A phenylalanine near the C-terminus of the target, a bacterial GIY-YIG domain-containing protein, sits at the end of a helix where both chains of an antibody Fv meet it. No binding was measured: all structures and outcomes here are computed predictions.

Target: MHFAYMVRCSDNSLYSGYTKGNGPEKRIEMHNRGIGSKYTRARLPVKLVYFEKFQSKSEAMKREYAFKKLNKKQKEKLVKEFGME

Starting Fv: VH: DVQLQESGPSLVKPSQTLSLTCSVTGDSDGILQWSWIRKFPGNRLEYMGYVHINGGLYYNPSLKSRISITRDTSKNQYYLDLNSVTTEDTATYYCANGFANYWGQGTLVTVSA VL: DIVLTQSPATLSVTPGNSVSLSCRASQSLLPLIHWYQQKSHESPRLLIKAGKKLESGIPSRFSGSGSGTDFTLSINSVETEDFGMYFCQQYMSQPPTFGGGTKLEIK

In silico complex, binder last:
């Protein structure tokens, strides 16, 4: 399974990423242990606020790449519509 | 706010391509991906696929060989092409935003000889 | 694909009474379920997102609950404007899928 996801950081910013596995939860744990990324390490704790599940790595990576191109307003819109927060 | 409106033919012959347009008016910055959803007679709904504002695509595997979703950002229009239709494709077709928070009015397409 | 089974298929109710509509998933879900209302000749209207979050402009008599495989839409004190079709939709797994619907009608 492949996931494109976003987390809410402690400074209220959004960080987007890709992961594989049974869910994005292990990746969120890695972030909160300070071994996820440089960006999130400076902004702990983080919480999962958005994800999409894909069968293929290529579809998940395309989606994650598209998130990187969104501005903050657009990312906040996706998070609000998704409804996890 | 944003409005979505479907347009296209109401009758299509079997084996032809069903082509629909979704026209978007209002605050397009609030919509990041467009979805096509259809409702069959008997109230069964099927998610068909989406196009993302940056050109990303997803197609329901049940339709993958027949479906194409494209866009023209200069016209704020999004398109559905469904190839090789049969009477089983008779349905009301809706465009919607990516999580289907907002829906167009729907357009009934009948596939009949 | 995740199958959503809605029950009952038809629910007859006298206005003023409360009802619960069931949506059962073929596998365990996070409560990433939307609930829609569709009246005759109208498009679906989102009522509840993420299992329990009431959409802006929807009356507070609507609520959503549930987890795992069992999800519920509740309508407290049904009003005449509430009659119509109700659908659940999961959006956790691709493709998103819909339940078969419950028709809410006047008793």
């Amino acid at each position: 399974m492949h996931f494109a996801y976003m987390v809410r950081c402690s400074d209220n910013s959004l960080y987007s990423g890709y992961t594989k596995g049974n869910g994005p939860e292990k990746r969120i744990e890695m972030h909160n242990r300070g071994i996820g990324s440089k960006y999130t390490r400076a902004r702990l704790p983080v919480k999962l606020v958005y994800f999409e599940k894909f069968q293929s790595k290529s579809e998940a990576m395309k989606r994650e790449y598209a998130f990187k191109k969104l501005n903050k307003k657009q990312k906040e819109k996706l998070v609000k519509e998704f409804g996890m927060e | 706010d944003v409005q979505l409106q479907e347009s296209g033919p109401s009758l299509v012959k079997p084996s032809q391509t069903l082509s629909l347009t979704c026209s978007v008016t209002g605050d397009s910055d609030g919509i990041l991906q467009w979805s096509w959803i259809r409702k069959f007679p008997g109230n069964r709904l099927e998610y068909m696929g989406y196009v993302h504002i940056n050109g990303g695509l997803y197609y329901n595997p049940s339709l993958k060989s027949r479906i194409s979703i494209t866009r023209d950002t200069s016209k704020n229009q999004y398109y559905l092409d469904l190839n090789s239709v049969t009477t089983e494709d008779t349905a009301t077709y809706y465009c919607a935003n990516g999580f289907a928070n907002y829906w167009g009015q729907g357009t009934l397409v009948t596939v009949s000889a | 694909d995740i199958v959503l089974t809605q029950s009952p298929a038809t629910l007859s109710v006298t206005p003023g009474n409360s009802v619960s509509l069931s949506c059962r998933a073929s596998q365990s879900l996070l409560p990433l379920i939307h609930w829609y209302q569709q009246k005759s000749h109208e498009s679906p209207r989102l009522l509840i997102k993420a299992g329990k979050k009431l959409e802006s402009g929807i009356p507070s008599r609507f609520s959503g609950s549930g987890s795992g495989t069992d999800f519920t839409l509740s309508i407290n004190s049904v009003e005449t404007e509430d009659f119509g079709m109700y659908f659940c939709q999961q959006y956790m797994s691709q493709p998103p899928t819909f339940g078969g619907g419950t028709k809410l009608e006047i008793k």

Numbering is sequential along each chain. Binder residues are marked heavy or light, and all others are the target's. At the start, that phenylalanine, F82, lies against heavy F99, light L32 and light Y91. The light chain also covers F51 on a strand, while the heavy chain reaches R63, Q74, L78 and E81 on helices.

The first mutant is heavy Q33R, in CDR-H1, where the glutamine hydrogen-bonds to R63. When it is introduced, the predicted complex is tighter, and the edit is kept. The arginine sits near the like charge of R63, so that contact does not explain the gain. The benefit may come from the surrounding loop, where heavy D29 now meets K73 and heavy I31 meets K77, although heavy L32 leaves Q74.

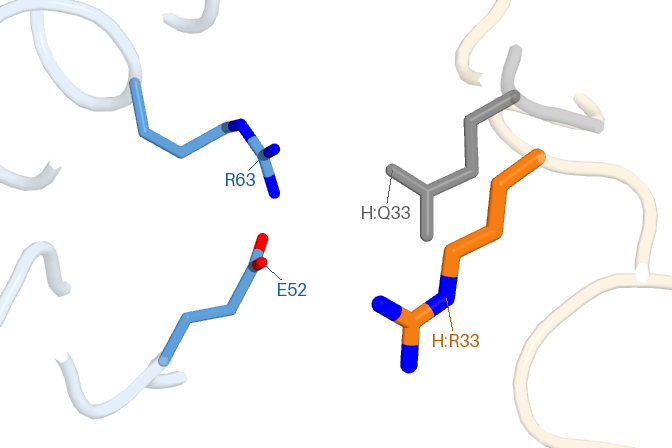
Heavy Q33R near target E52 and R63, with the old side chain gray, the new one orange and target residues blue. These views use one predicted model apiece and draw its polar contacts as dashes; only those that persist from model to model count as bonds in the text.

Heavy N101H replaces a CDR-H3 asparagine that rests against E81 and hydrogen-bonds to its backbone. The model makes this likely a poorer binder than the best design so far. Histidine still touches E81 but lacks the hydrogen bond, which probably depends on the short amide. Heavy I31 also loses K77.

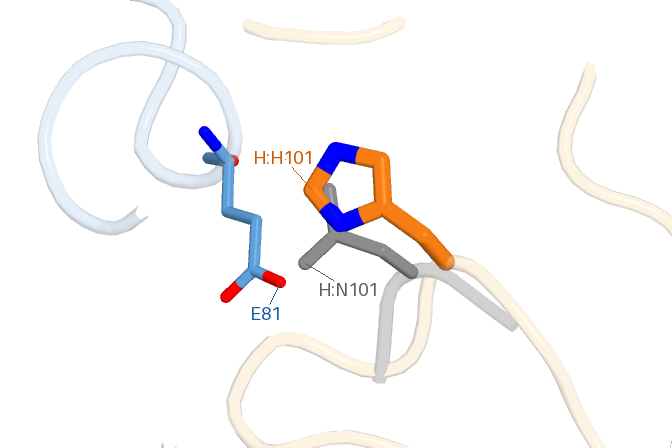
Heavy N101H beside target E81.

Light Y91P changes the CDR-L3 tyrosine that lies against F82 and hydrogen-bonds to its backbone. The variant shows reduced predicted binding. Proline makes no lasting target contact, and CDR-H1 loses its hold on L70, K73 and K77. Contacts gained elsewhere apparently cannot replace an aromatic ring and its hydroxyl.

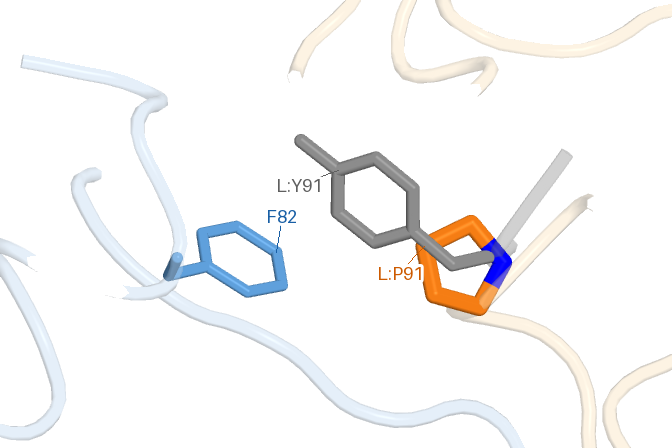
Light Y91P beside target F82.

Heavy N101W puts tryptophan in place of the asparagine bonded to the E81 backbone. In the prediction, this mutant looks like a large step backward. The model cannot place the binder reliably, so new contacts cannot be read. The indole may be too bulky here, and it lacks the original amide.

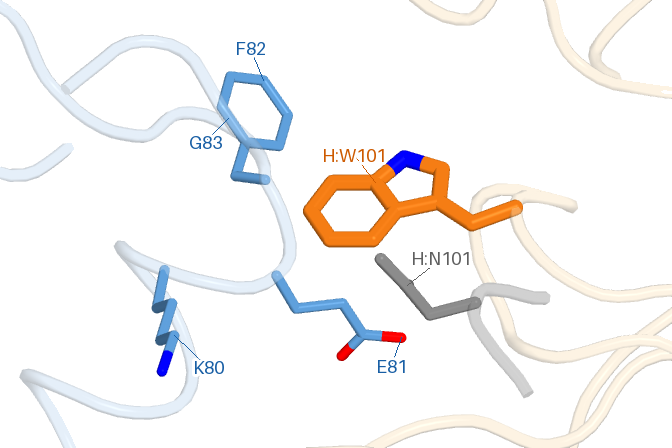
Heavy N101W with target K80, E81, F82 and G83.

Heavy N101D exchanges the same E81-bound amide for a carboxylate. The computed outcome is a loss of binding. Aspartate keeps the size of asparagine but cannot donate the hydrogen bond, and it brings negative charge close to E81. Taken together, the three replacements suggest a need for a small, neutral donor, and heavy N101 stays.

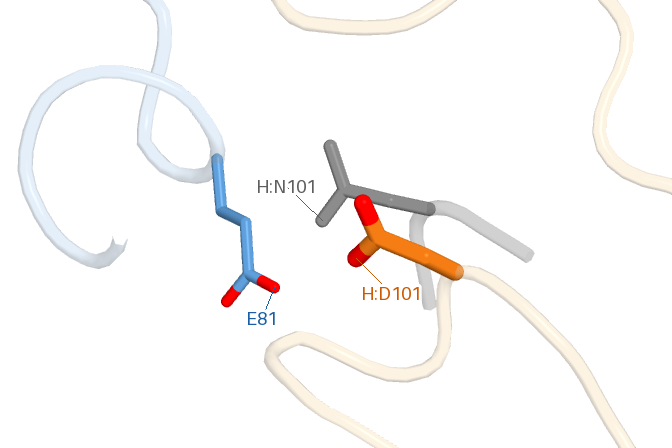
Heavy N101D beside target E81.

Light A50Y enlarges a CDR-L2 alanine that sits against G83. Evaluated for its predicted effect on binding, the edit is unfavorable. No dependable arrangement of the complex emerges. A methyl group this close to the target backbone plausibly leaves no room for a ring.

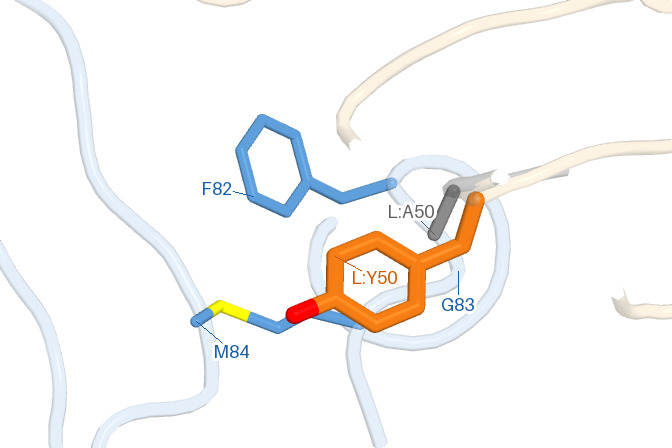
Light A50Y with target F82, G83 and M84.

Heavy I31H alters the CDR-H1 isoleucine lying against K77. With this edit, the modelled complex is weaker. Histidine keeps the K77 contact and adds a hydrogen bond to E81, but heavy N101 loses its bond to the E81 backbone, and contacts with L70 and K73 disappear. The new bond seems to cost more than it returns.

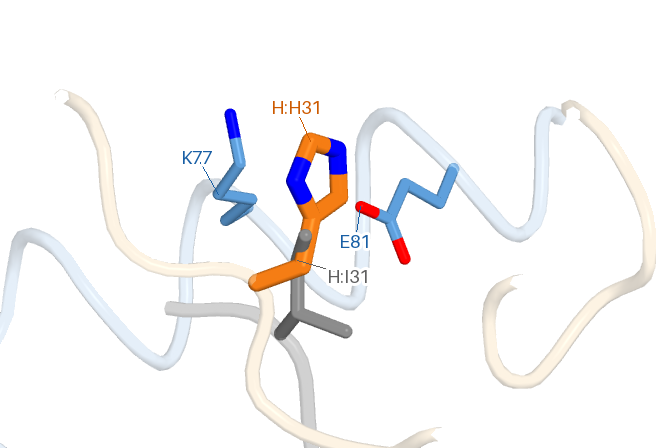
Heavy I31H with target K77 and E81.

Light Y91R substitutes arginine for the tyrosine that holds F82 by ring and hydroxyl. The prediction is a likely poorer binder than the best design so far. The model settles on no clear binding arrangement. Arginine can donate hydrogen bonds, but a flexible, charged chain probably suits this hydrophobic spot less well than a ring.

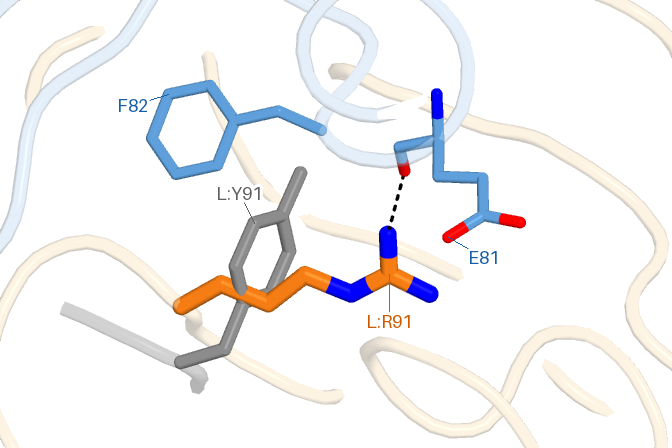
Light Y91R with target E81 and F82.

Heavy H52E changes a CDR-H2 histidine that now simply leans against R63. The variant shows improved predicted binding and becomes the best design so far, carrying heavy Q33R with it. The glutamate forms a salt bridge with R63. It may also offset the positive charge that heavy R33 places nearby.

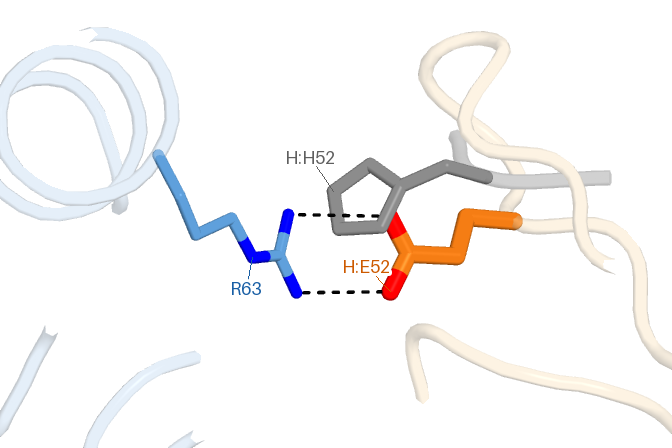
Heavy H52E beside target R63.

Heavy N54V, also in CDR-H2, replaces an asparagine that only grazes L70. As modelled, the mutant looks like a wash and is not adopted. Valine is just as marginal a neighbour of L70, so the side chain probably matters little in this pose.

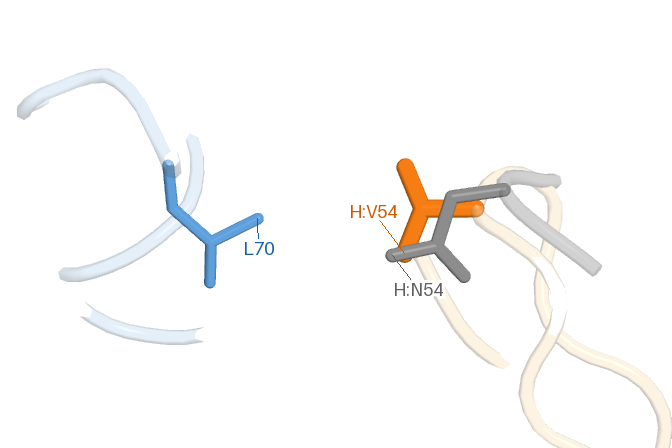
Heavy N54V beside target L70.

Heavy R33Y removes the arginine that, in the best design so far, lies near R63 and forms a salt bridge with target E52. The predicted outcome is a large loss of binding. Tyrosine reaches L78 but gives up the salt bridge, and light S93 loses a hydrogen bond to K53. Pairing with target E52 appears to be worth more than relief from the like charge of R63.

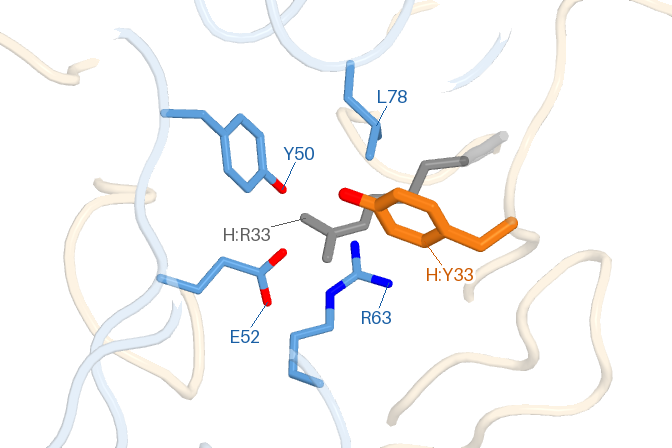
Heavy R33Y with target Y50, E52, R63 and L78.

Light Y91T puts a short, hydroxyl-bearing residue in place of the tyrosine on F82. The computed verdict is strongly unfavorable. The binder's position on the target becomes uncertain. Threonine is presumably too short to reach the F82 backbone or cover its ring. As with proline and arginine, the likely deficit is tyrosine's combination of aromatic surface and a well-placed donor.

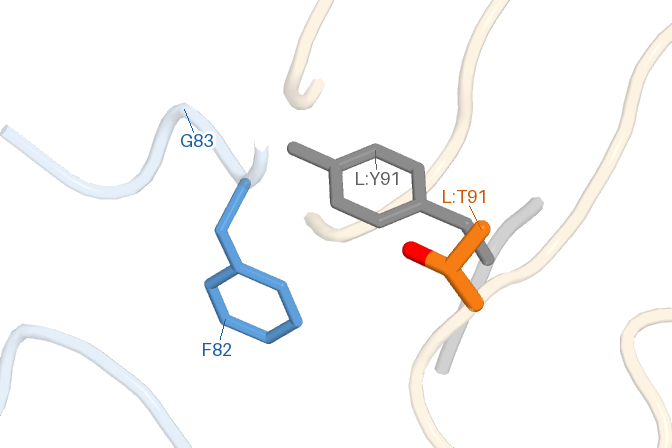
Light Y91T with target F82 and G83.

Heavy Y102K changes a CDR-H3 tyrosine that only brushes E81. When it is introduced, the complex is predicted to be weaker. Lysine finds no stable partner, despite the nearby acid. Heavy N97 loses its hydrogen bond to E81 and the neighbouring contacts rearrange, suggesting that the tyrosine helps support the loop.

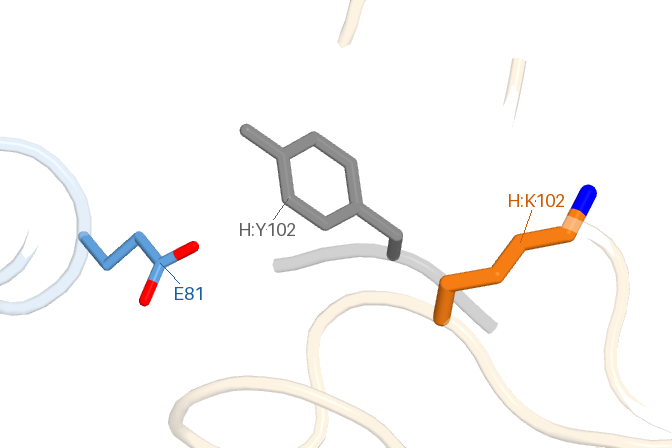
Heavy Y102K near target E81.

Heavy G56Y adds a side chain at a CDR-H2 glycine with no regular target contact. The model makes this likely a far better binder than the best design so far, and the edit is carried forward. The tyrosine lies across K62, R63 and A66, and the binder shifts on the target. The backbone of heavy L57 now hydrogen-bonds to K62, framework heavy K64 forms a salt bridge with E59, and heavy F99 reaches L78. Heavy D29 and heavy I31 release K73 and K77. The ring probably suits the flat surface offered by alanine and the aliphatic stems of lysine and arginine, though the shift may supply part of the gain.

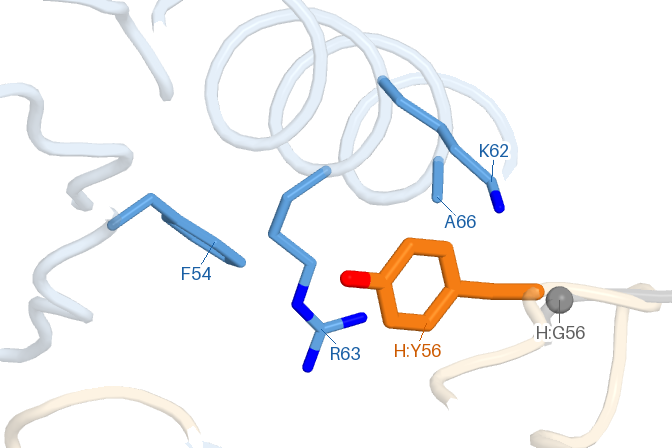
Heavy G56Y with target F54, K62, R63 and A66, the old binder laid onto the new pose.

Heavy N54V is tried again in the shifted pose, where the asparagine touches L70 and hydrogen-bonds to Q74 and the K69 backbone. The variant shows reduced predicted binding and is set aside. Valine rests against K69 and L70 but cannot make those bonds, and the salt bridge from heavy K64 to E59 is lost. An edit that was neutral earlier probably costs something here because the amide has acquired partners.

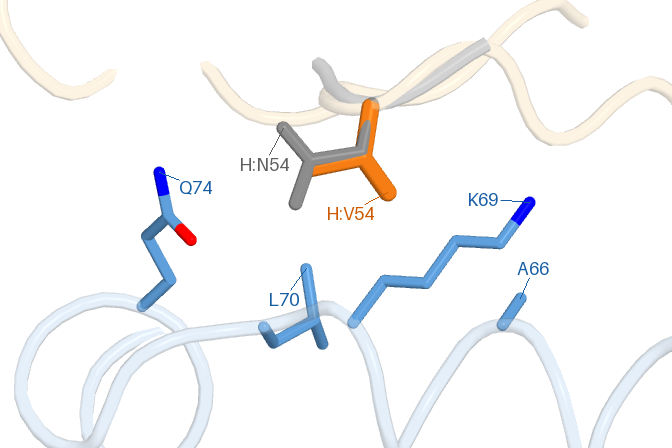
Heavy N54V with target A66, K69, L70 and Q74.

The best design overall combines heavy Q33R, H52E and G56Y. It is predicted to bind far better than the start, with a confidently modelled interface.

Final Fv: VH: DVQLQESGPSLVKPSQTLSLTCSVTGDSDGILRWSWIRKFPGNRLEYMGYVEINGYLYYNPSLKSRISITRDTSKNQYYLDLNSVTTEDTATYYCANGFANYWGQGTLVTVSA VL: DIVLTQSPATLSVTPGNSVSLSCRASQSLLPLIHWYQQKSHESPRLLIKAGKKLESGIPSRFSGSGSGTDFTLSINSVETEDFGMYFCQQYMSQPPTFGGGTKLEIK

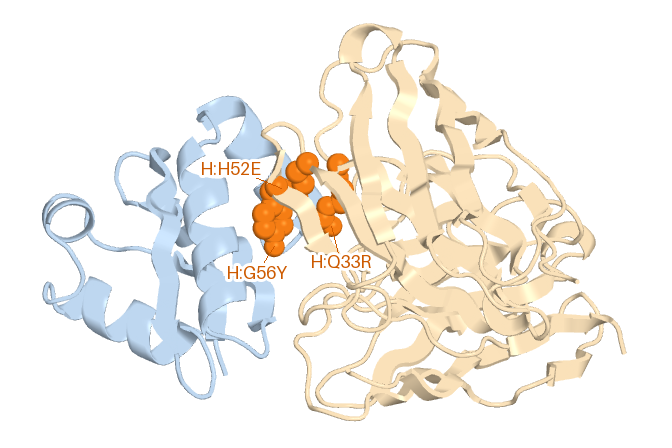
The final complex, with the target pale blue, the binder pale orange and side chains that differ from the start as orange spheres.

For this target, the predictions favor aromatic and aliphatic cover over F51, L78 and F82, supplied by heavy L32 and F99 and light L30, L32, Y91 and M92. Of these, only light 91 was varied, and it prefers tyrosine, which also bonds to the F82 backbone. The charged patch favors complementary partners: arginine at heavy 33 for target E52, and glutamate at heavy 52 for R63. The helix face of K62, R63 and A66 favors an aromatic ring at heavy 56, and in that pose heavy 54 favors an amide for K69 and Q74.

In the earlier pose, the models also prefer asparagine at heavy 101, isoleucine at heavy 31 and tyrosine at heavy 102. They disfavor bulk at light 50 against G83, a large or acidic residue at heavy 101 beside E81, and trading an established salt bridge or hydrogen bond for hydrophobic contact alone.